# A nanobody interface on a cyanobacterial thioredoxin family protein

A phenylalanine projects from a strand of the target, a thioredoxin family protein from Cyanobacteriota, into a site bordered by a short helix and two loops. The nanobody variants compared here are directed at this surface.

Target sequence: MRIILYSKPGCHLCEGLQEKLEQIQNLKFELEIRDITTRDDWFQAYQYEVPVLFLADRRSKGIEDAGNERPLPRPSPRVTVQQLESTLKKYL

Starting nanobody: QLQLVESGGGLVQAGGSMRLSCAASGTTVGFELGWHRQAPGKQRELVAKIFGAVKEYDDSVKGRFTISRDNTKNTVYLQMNSLKVEDTAVYYCAAESIGDPDEVYWGQGTQVTVSS

The predicted pose of the binder on its target:
């Protein structure tokens, strides 16, 4: 399982969410951080939306499956690590 | 709050093309935008949806319909090609909150009629 966080430099909400995701201990997933300023297509899609979470299947060897990305709810800025973990478990 | 206004519907012959537009007034941050349709006597069904760069289509329209969005105009489009009589329906624009399945906004619908 892979979680994608779209982020940008200077986004305090993005930084807070990333820190909470990194503290989750009872859920196995890869965390991929995407800086939207490094790609014009990400910037155009997400500049007013960040932080944005997607769930993606882990990469299979030989096949990229970007079409299986699924948006996740935007967490409250006040979400606890435990609440965030509980929400993510619903999608695994 | 969030209002959706569809346009572009009408009568078209089978094999033809048509483009629907949906203008949103208000913020669409955190919403997945899309098109649903309802044929006479049938339930409303998803046609296409878009959030960010991610698009999803019903199998019956893949390869014929394209959803797109202009973020600067807060407008979503449905380009419909190779239209079939079975595509005849009222098409509704929808904004669905990603975090709350009960928070959905609908447009009033636009009729698409495909004649043979």
């Amino acid at each position: 399982m892979r979680i994608i966080l779209y982020s940008k430099p200077g986004c305090h909400l993005c930084e807070g969410l990333q820190e909470k995701l990194e503290q989750i201990q009872n859920l196995k997933f890869e965390l991929e951080i995407r800086d939207i300023t490094t790609r014009d297509d990400w910037f155009q899609a997400y500049q007013y939306e960040v932080p944005v979470l997607f769930l993606a299947d882990r990469r299979s060897k030989g096949i990229e499956d970007a079409g299986n990305e699924r948006p996740l709810p935007r967490p409250s800025p006040r979400v606890t690590v435990q609440q965030l973990e509980s929400t993510l478990k619903k999608y695994l | 709050q969030l209002q959706l206004v569809e346009s572009g519907g009408g009568l078209v012959q089978a094999g033809g093309s048509m483009r629907l537009s949906c203008a949103a007034s208000g913020t669409t941050v955190g919403f997945e935008l899309g098109w649903h349709r309802q044929a006479p006597g049938k339930q409303r069904e998803l046609v296409a949806k878009i959030f960010g760069a991610v698009k999803e289509y019903d199998d019956s329209v893949k390869g014929r319909f394209t959803i797109s969005r202009d973020n600067t105009k807060n407008t979503v489009y449905l380009q419909m090609n190779s239209l079939k009589v079975e595509d005849t329906a009222v098409y509704y624009c929808a904004a669905e909150s990603i975090g709350d399945p009960d928070e959905v906004y609908w447009g009033q619908g636009t009729q698409v009629t495909v004649s043979s």

All structures and binding outcomes are computer predictions, not measurements. Residues are numbered sequentially along each chain, without an antibody numbering scheme.

In the starting complex, F51 of the binder's CDR2 lies against target E49, V52, F54 and P71. Binder V54 also meets target F54, and the backbone of binder A53 hydrogen-bonds to target Y46. In CDR1, V29 rests on target E49, which takes a hydrogen bond from the binder's G30 backbone. I98 of CDR3 covers target P71, L72 and P73, while framework N71 hydrogen-bonds to the backbone of target Q44. Each design adds one mutation to the template, the best sequence so far, and is compared with it.

## CDR2 between helix and strand

With G52Y, the nanobody is predicted to bind far more weakly. The glycine only grazes target A45 and Y46, and the tyrosine variant cannot be placed reliably. A large ring may have no room this close to the helix.

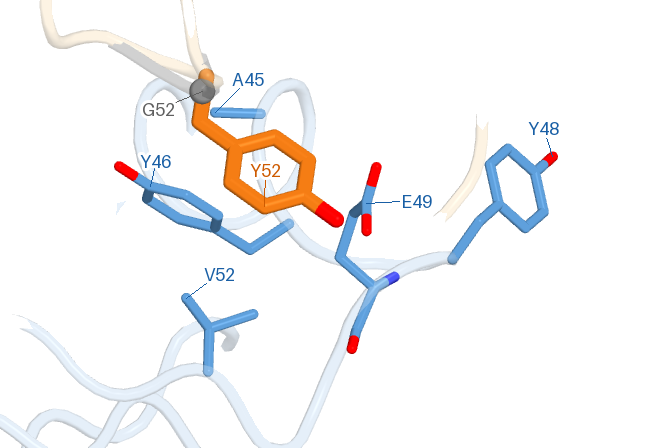
G52Y laid onto the template's pose, with the old residue gray, the new one orange and target A45, Y46, Y48, E49 and V52 blue. Each close-up shows one of several predicted models, with close polar atoms joined by dashes; the discussion ignores those that don't recur across predictions.

F51P is computed to be strongly unfavorable. No dependable binding mode emerges, but proline removes the ring that spans target E49, V52, F54 and P71, and it may also distort the CDR2 backbone.

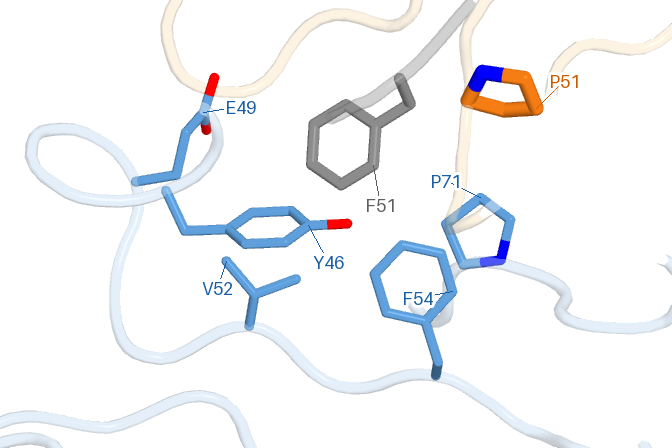
F51P superimposed on the template's pose, with target Y46, E49, V52, F54 and P71.

F51N is predicted to impair binding severely, and the arrangement of the complex becomes uncertain. A small polar amide is presumably a poor substitute for an aromatic ring against the nonpolar side chains of target V52, F54 and P71.

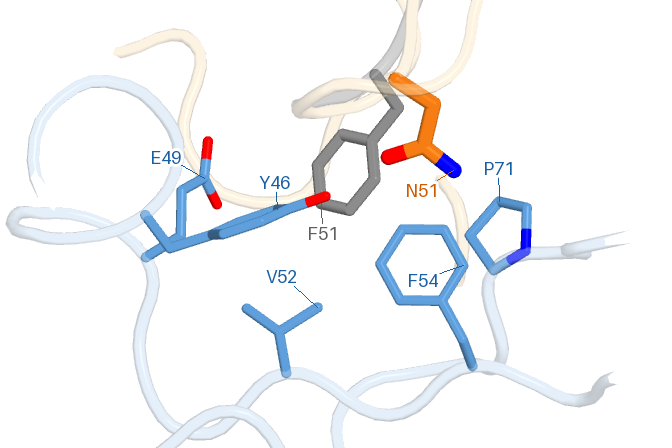
F51N in the template's pose, among target Y46, E49, V52, F54 and P71.

## The target loops and the adjoining CDR2 contacts

V29K leaves predicted binding about the same, and the template is retained. The lysine keeps valine's contact with target E49 and extends to target R74. This brings two positive charges close together, which may offset the added contact.

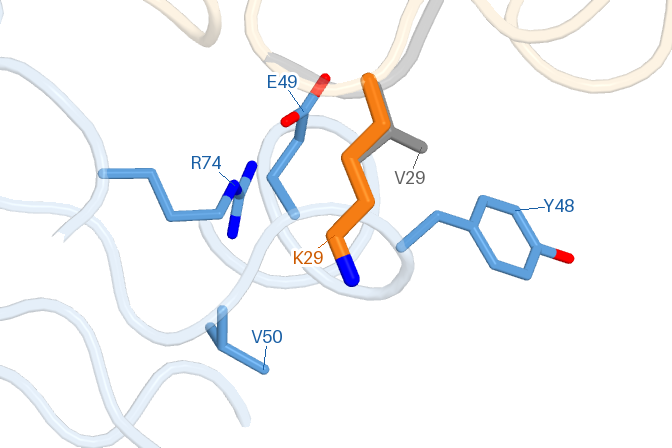
V29K beside target Y48, E49, V50 and R74.

The G52S design is predicted to bind much more weakly, and it has no trustworthy pose. Since even serine is costly beside target A45 and Y46, the position may need either the close approach or the unusual backbone angles that glycine permits.

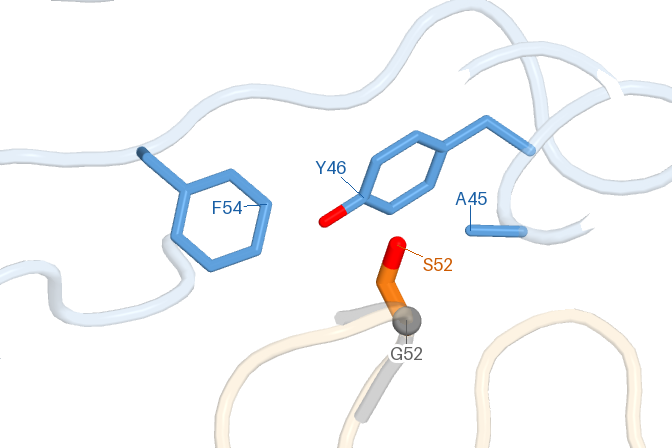
G52S laid onto the template's pose, near target A45, Y46 and F54.

In CDR3, G99W is computed to be roughly neutral and is not kept. Glycine only brushes target P73, whereas tryptophan leans on target R74. Binder I98 gains a backbone-to-backbone hydrogen bond with that arginine, and binder V29 reaches target Y48. However, I98 leaves target P71 and L72, and binder N71 loses its bond to target Q44, so gains and losses appear to cancel.

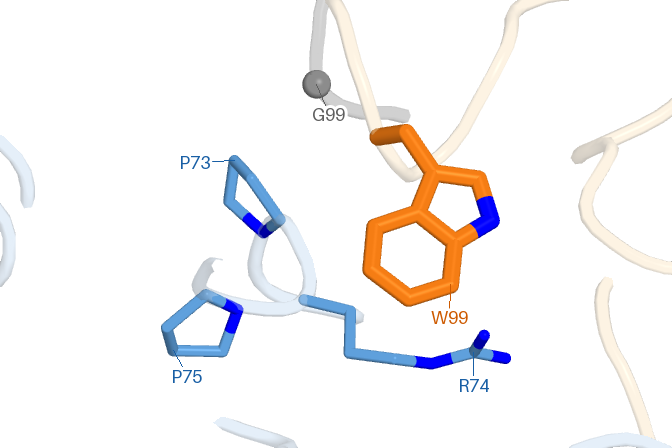
G99W alongside target P73, R74 and P75.

F51V is predicted to impair binding greatly. Valine is hydrophobic but probably too short to bridge target F54 and P71 as phenylalanine does, although the complex is too uncertain to show this directly.

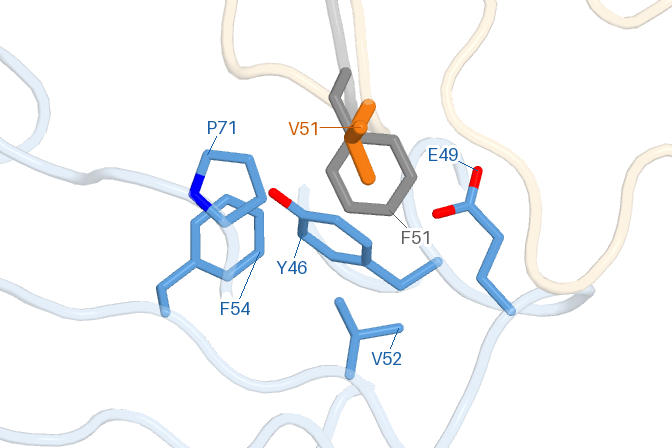
F51V with target Y46, E49, V52, F54 and P71.

Introducing V29F is computed to be unfavorable. Valine's contact with target E49 gives way to a complex with no reliable geometry, so contacts cannot explain the loss. A rigid ring may fit poorly against this loop.

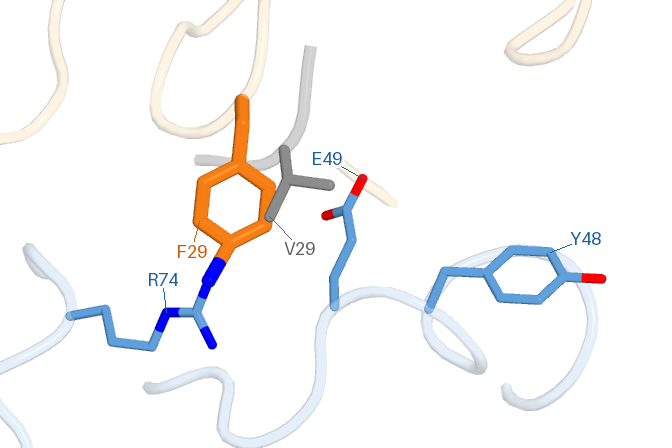
V29F near target Y48, E49 and R74.

V29I makes essentially no difference to predicted binding. Isoleucine sits on target E49 as valine does, and its extra carbon finds no new partner. The starting sequence remains the template.

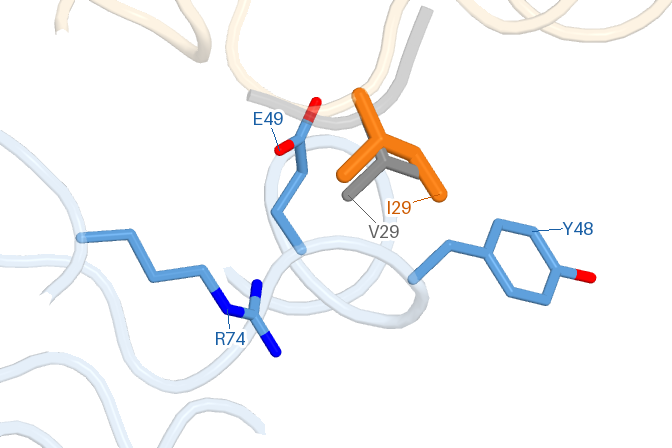
V29I next to target Y48, E49 and R74.

## CDR2 along the helix and strand faces

The A53L design is predicted to bind far more tightly and becomes the template. Alanine offers a backbone hydrogen bond to target Y46. Leucine preserves it while settling against target D41, A45 and Y46. The gain probably comes from burying helix surface that a methyl group cannot reach.

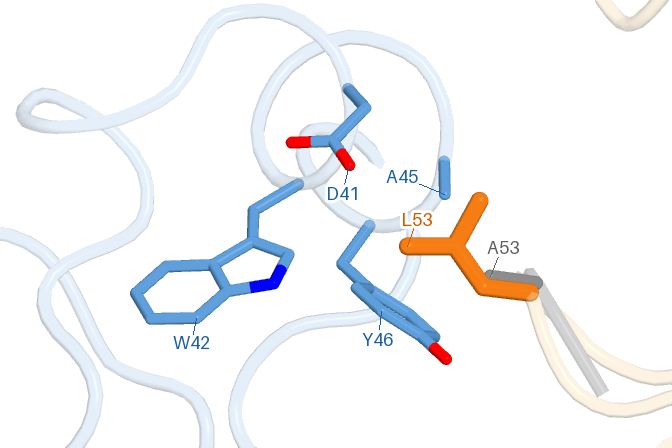
A53L with target D41, W42, A45 and Y46.

On this template, G52D is computed to be highly unfavorable, and the nanobody's placement is unresolved. Where glycine skims target A45 and Y46, aspartate adds both bulk and a charge that would be costly to bury. Given the results with neutral residues, losing glycine may be reason enough.

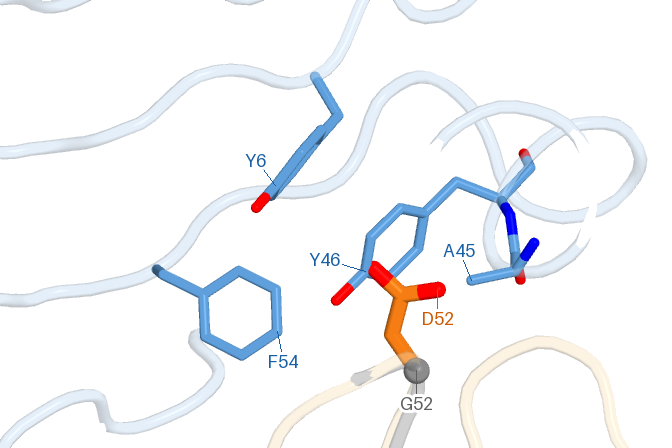
G52D superimposed on the template's pose, with target Y6, A45, Y46 and F54.

F51L is predicted to impair binding and is set aside. Leucine holds on to target F54 and P71 but loses E49 and V52. In CDR1, V29 shifts from target E49 to R74, and the G30 hydrogen bond to E49 disappears. Leucine thus seems to fill only part of the ring's role, which may include supporting the neighboring CDR1 contacts.

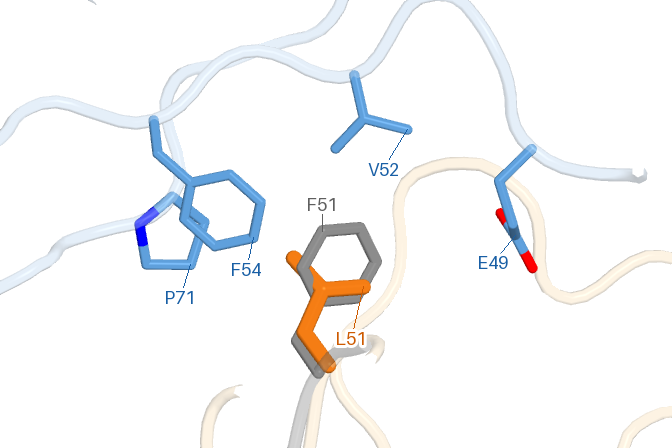
F51L amid target E49, V52, F54 and P71.

## The CDR1 edge

With T28N, predicted binding is about unchanged, and threonine stays. Both residues make only glancing contact with target E49, which suggests that the position is too peripheral for this polar exchange to matter.

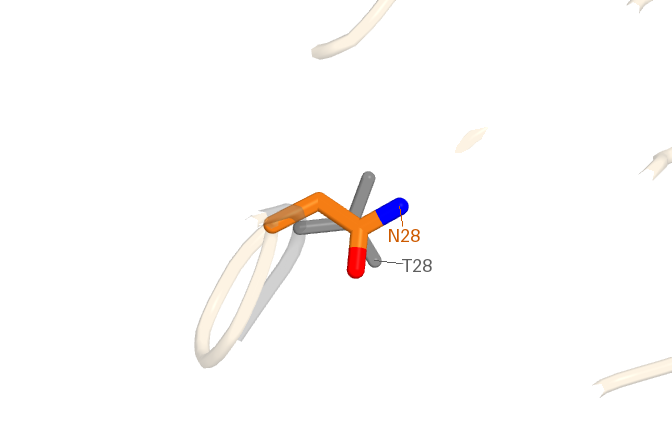
T28N, with no target residue near enough to be drawn.

V29N is computed to have little effect and is not carried forward. Asparagine maintains the contact with target E49 and adds a hydrogen bond to the backbone of target Y48. Such a bond may do little more than replace those the same groups make with water.

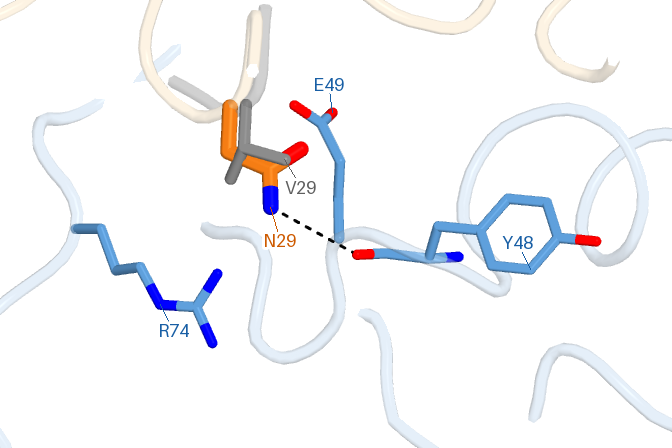
V29N beside target Y48, E49 and R74.

E32W is predicted to improve binding, and it joins A53L in the template. Both glutamate and tryptophan contact target P71, but a broad indole is generally a better partner for a proline ring than a charged side chain is. Binder V29 also gains contact with target R74, so part of the benefit may be indirect.

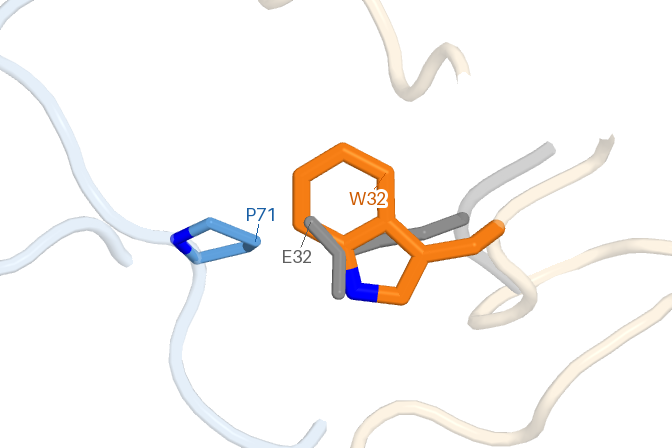
E32W against target P71.

## Where CDR2 and CDR1 meet the target

The G52P design is predicted to bind far more weakly. Proline presses against target A45 and Y46, which glycine scarcely meets, but binder L53 loses target D41, binder F51 loses target E49, and binder V29 loses target R74. The ring appears to make its own contact at its neighbors' expense, consistent with a position that has little tolerance for side chains.

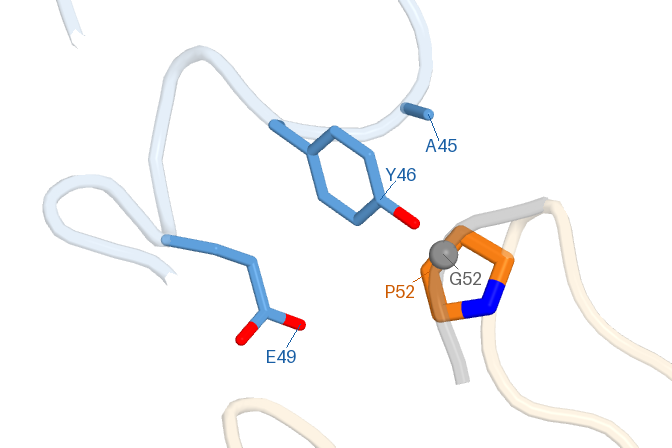
G52P with target A45, Y46 and E49.

F51I is computed to be very unfavorable, leaving the template as it is. Of the phenylalanine's target partners, isoleucine retains only P71. The hydrogen bond from binder G30 to target E49 is lost, as is the contact of binder V29 with target R74. Binder L53 newly touches target W42, apparently without making up the difference.

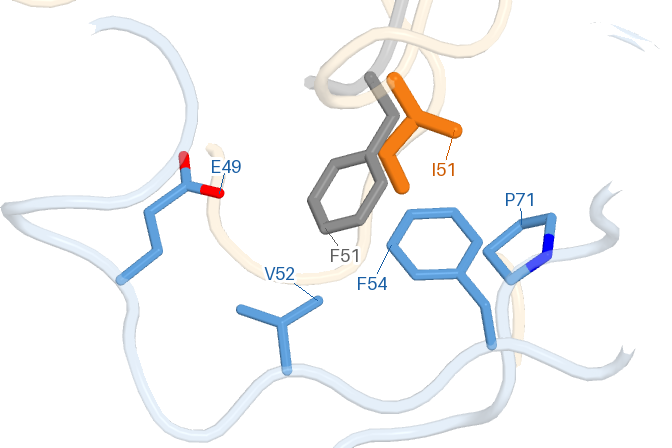
F51I among target E49, V52, F54 and P71.

V29K, now made alongside E32W+A53L, is predicted to improve binding and is adopted. Valine already touches target E49 and R74 in this template, and lysine keeps both, with its charge again close to the arginine. Attraction to E49 may help, but the contacts do not explain why the mutation is computed to be favorable here and neutral in the starting sequence.

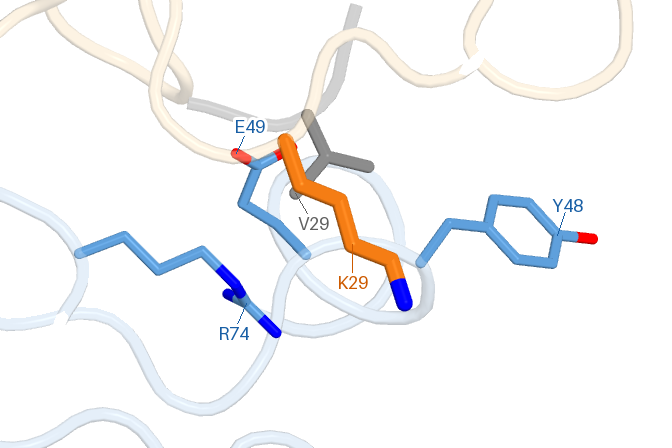
V29K with target Y48, E49 and R74.

## The interface as a whole

The best design is V29K+E32W+A53L. It is predicted to bind far more tightly than the starting nanobody, and its interface is modelled with confidence.

Final nanobody: QLQLVESGGGLVQAGGSMRLSCAASGTTKGFWLGWHRQAPGKQRELVAKIFGLVKEYDDSVKGRFTISRDNTKNTVYLQMNSLKVEDTAVYYCAAESIGDPDEVYWGQGTQVTVSS

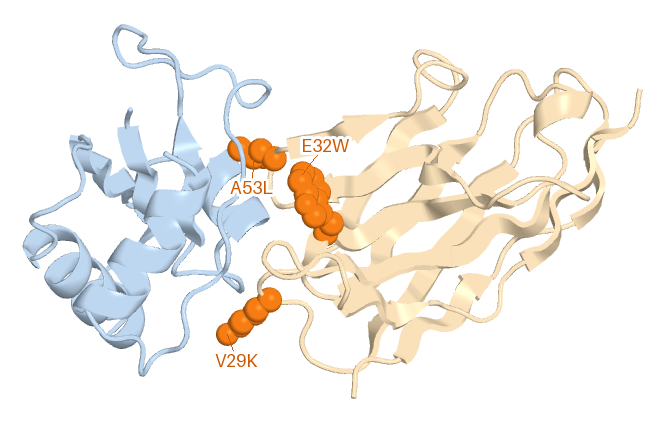
The whole final complex, with the target pale blue, the binder pale orange and the side chains that differ from the start as orange spheres.

The predictions favor an interface centered on CDR2. Binder position 51 calls for phenylalanine, spread across target E49, V52, F54 and P71. Leucine is a poorer substitute, and isoleucine, valine, asparagine and proline are far poorer. Position 52 is best left as glycine, since every replacement examined, small or large, carries a heavy computed penalty. At position 53, leucine is strongly preferred to alanine, covering the target helix while keeping the backbone hydrogen bond to Y46.

Around this core, the predictions favor tryptophan at binder position 32, against target P71. Position 29 accepts valine, isoleucine or asparagine but disfavors phenylalanine, and lysine shows an advantage only in the design that also carries W32 and L53. The mutations tried at positions 28 and 99 offer no predicted gain. Binder G30, V54, N71 and I98 complete the interface, though their individual contributions are untested. Overall, the modelled target favors added nonpolar surface on its helix and at P71, and the changes most to be avoided are removing the ring at binder position 51 and adding a side chain at 52.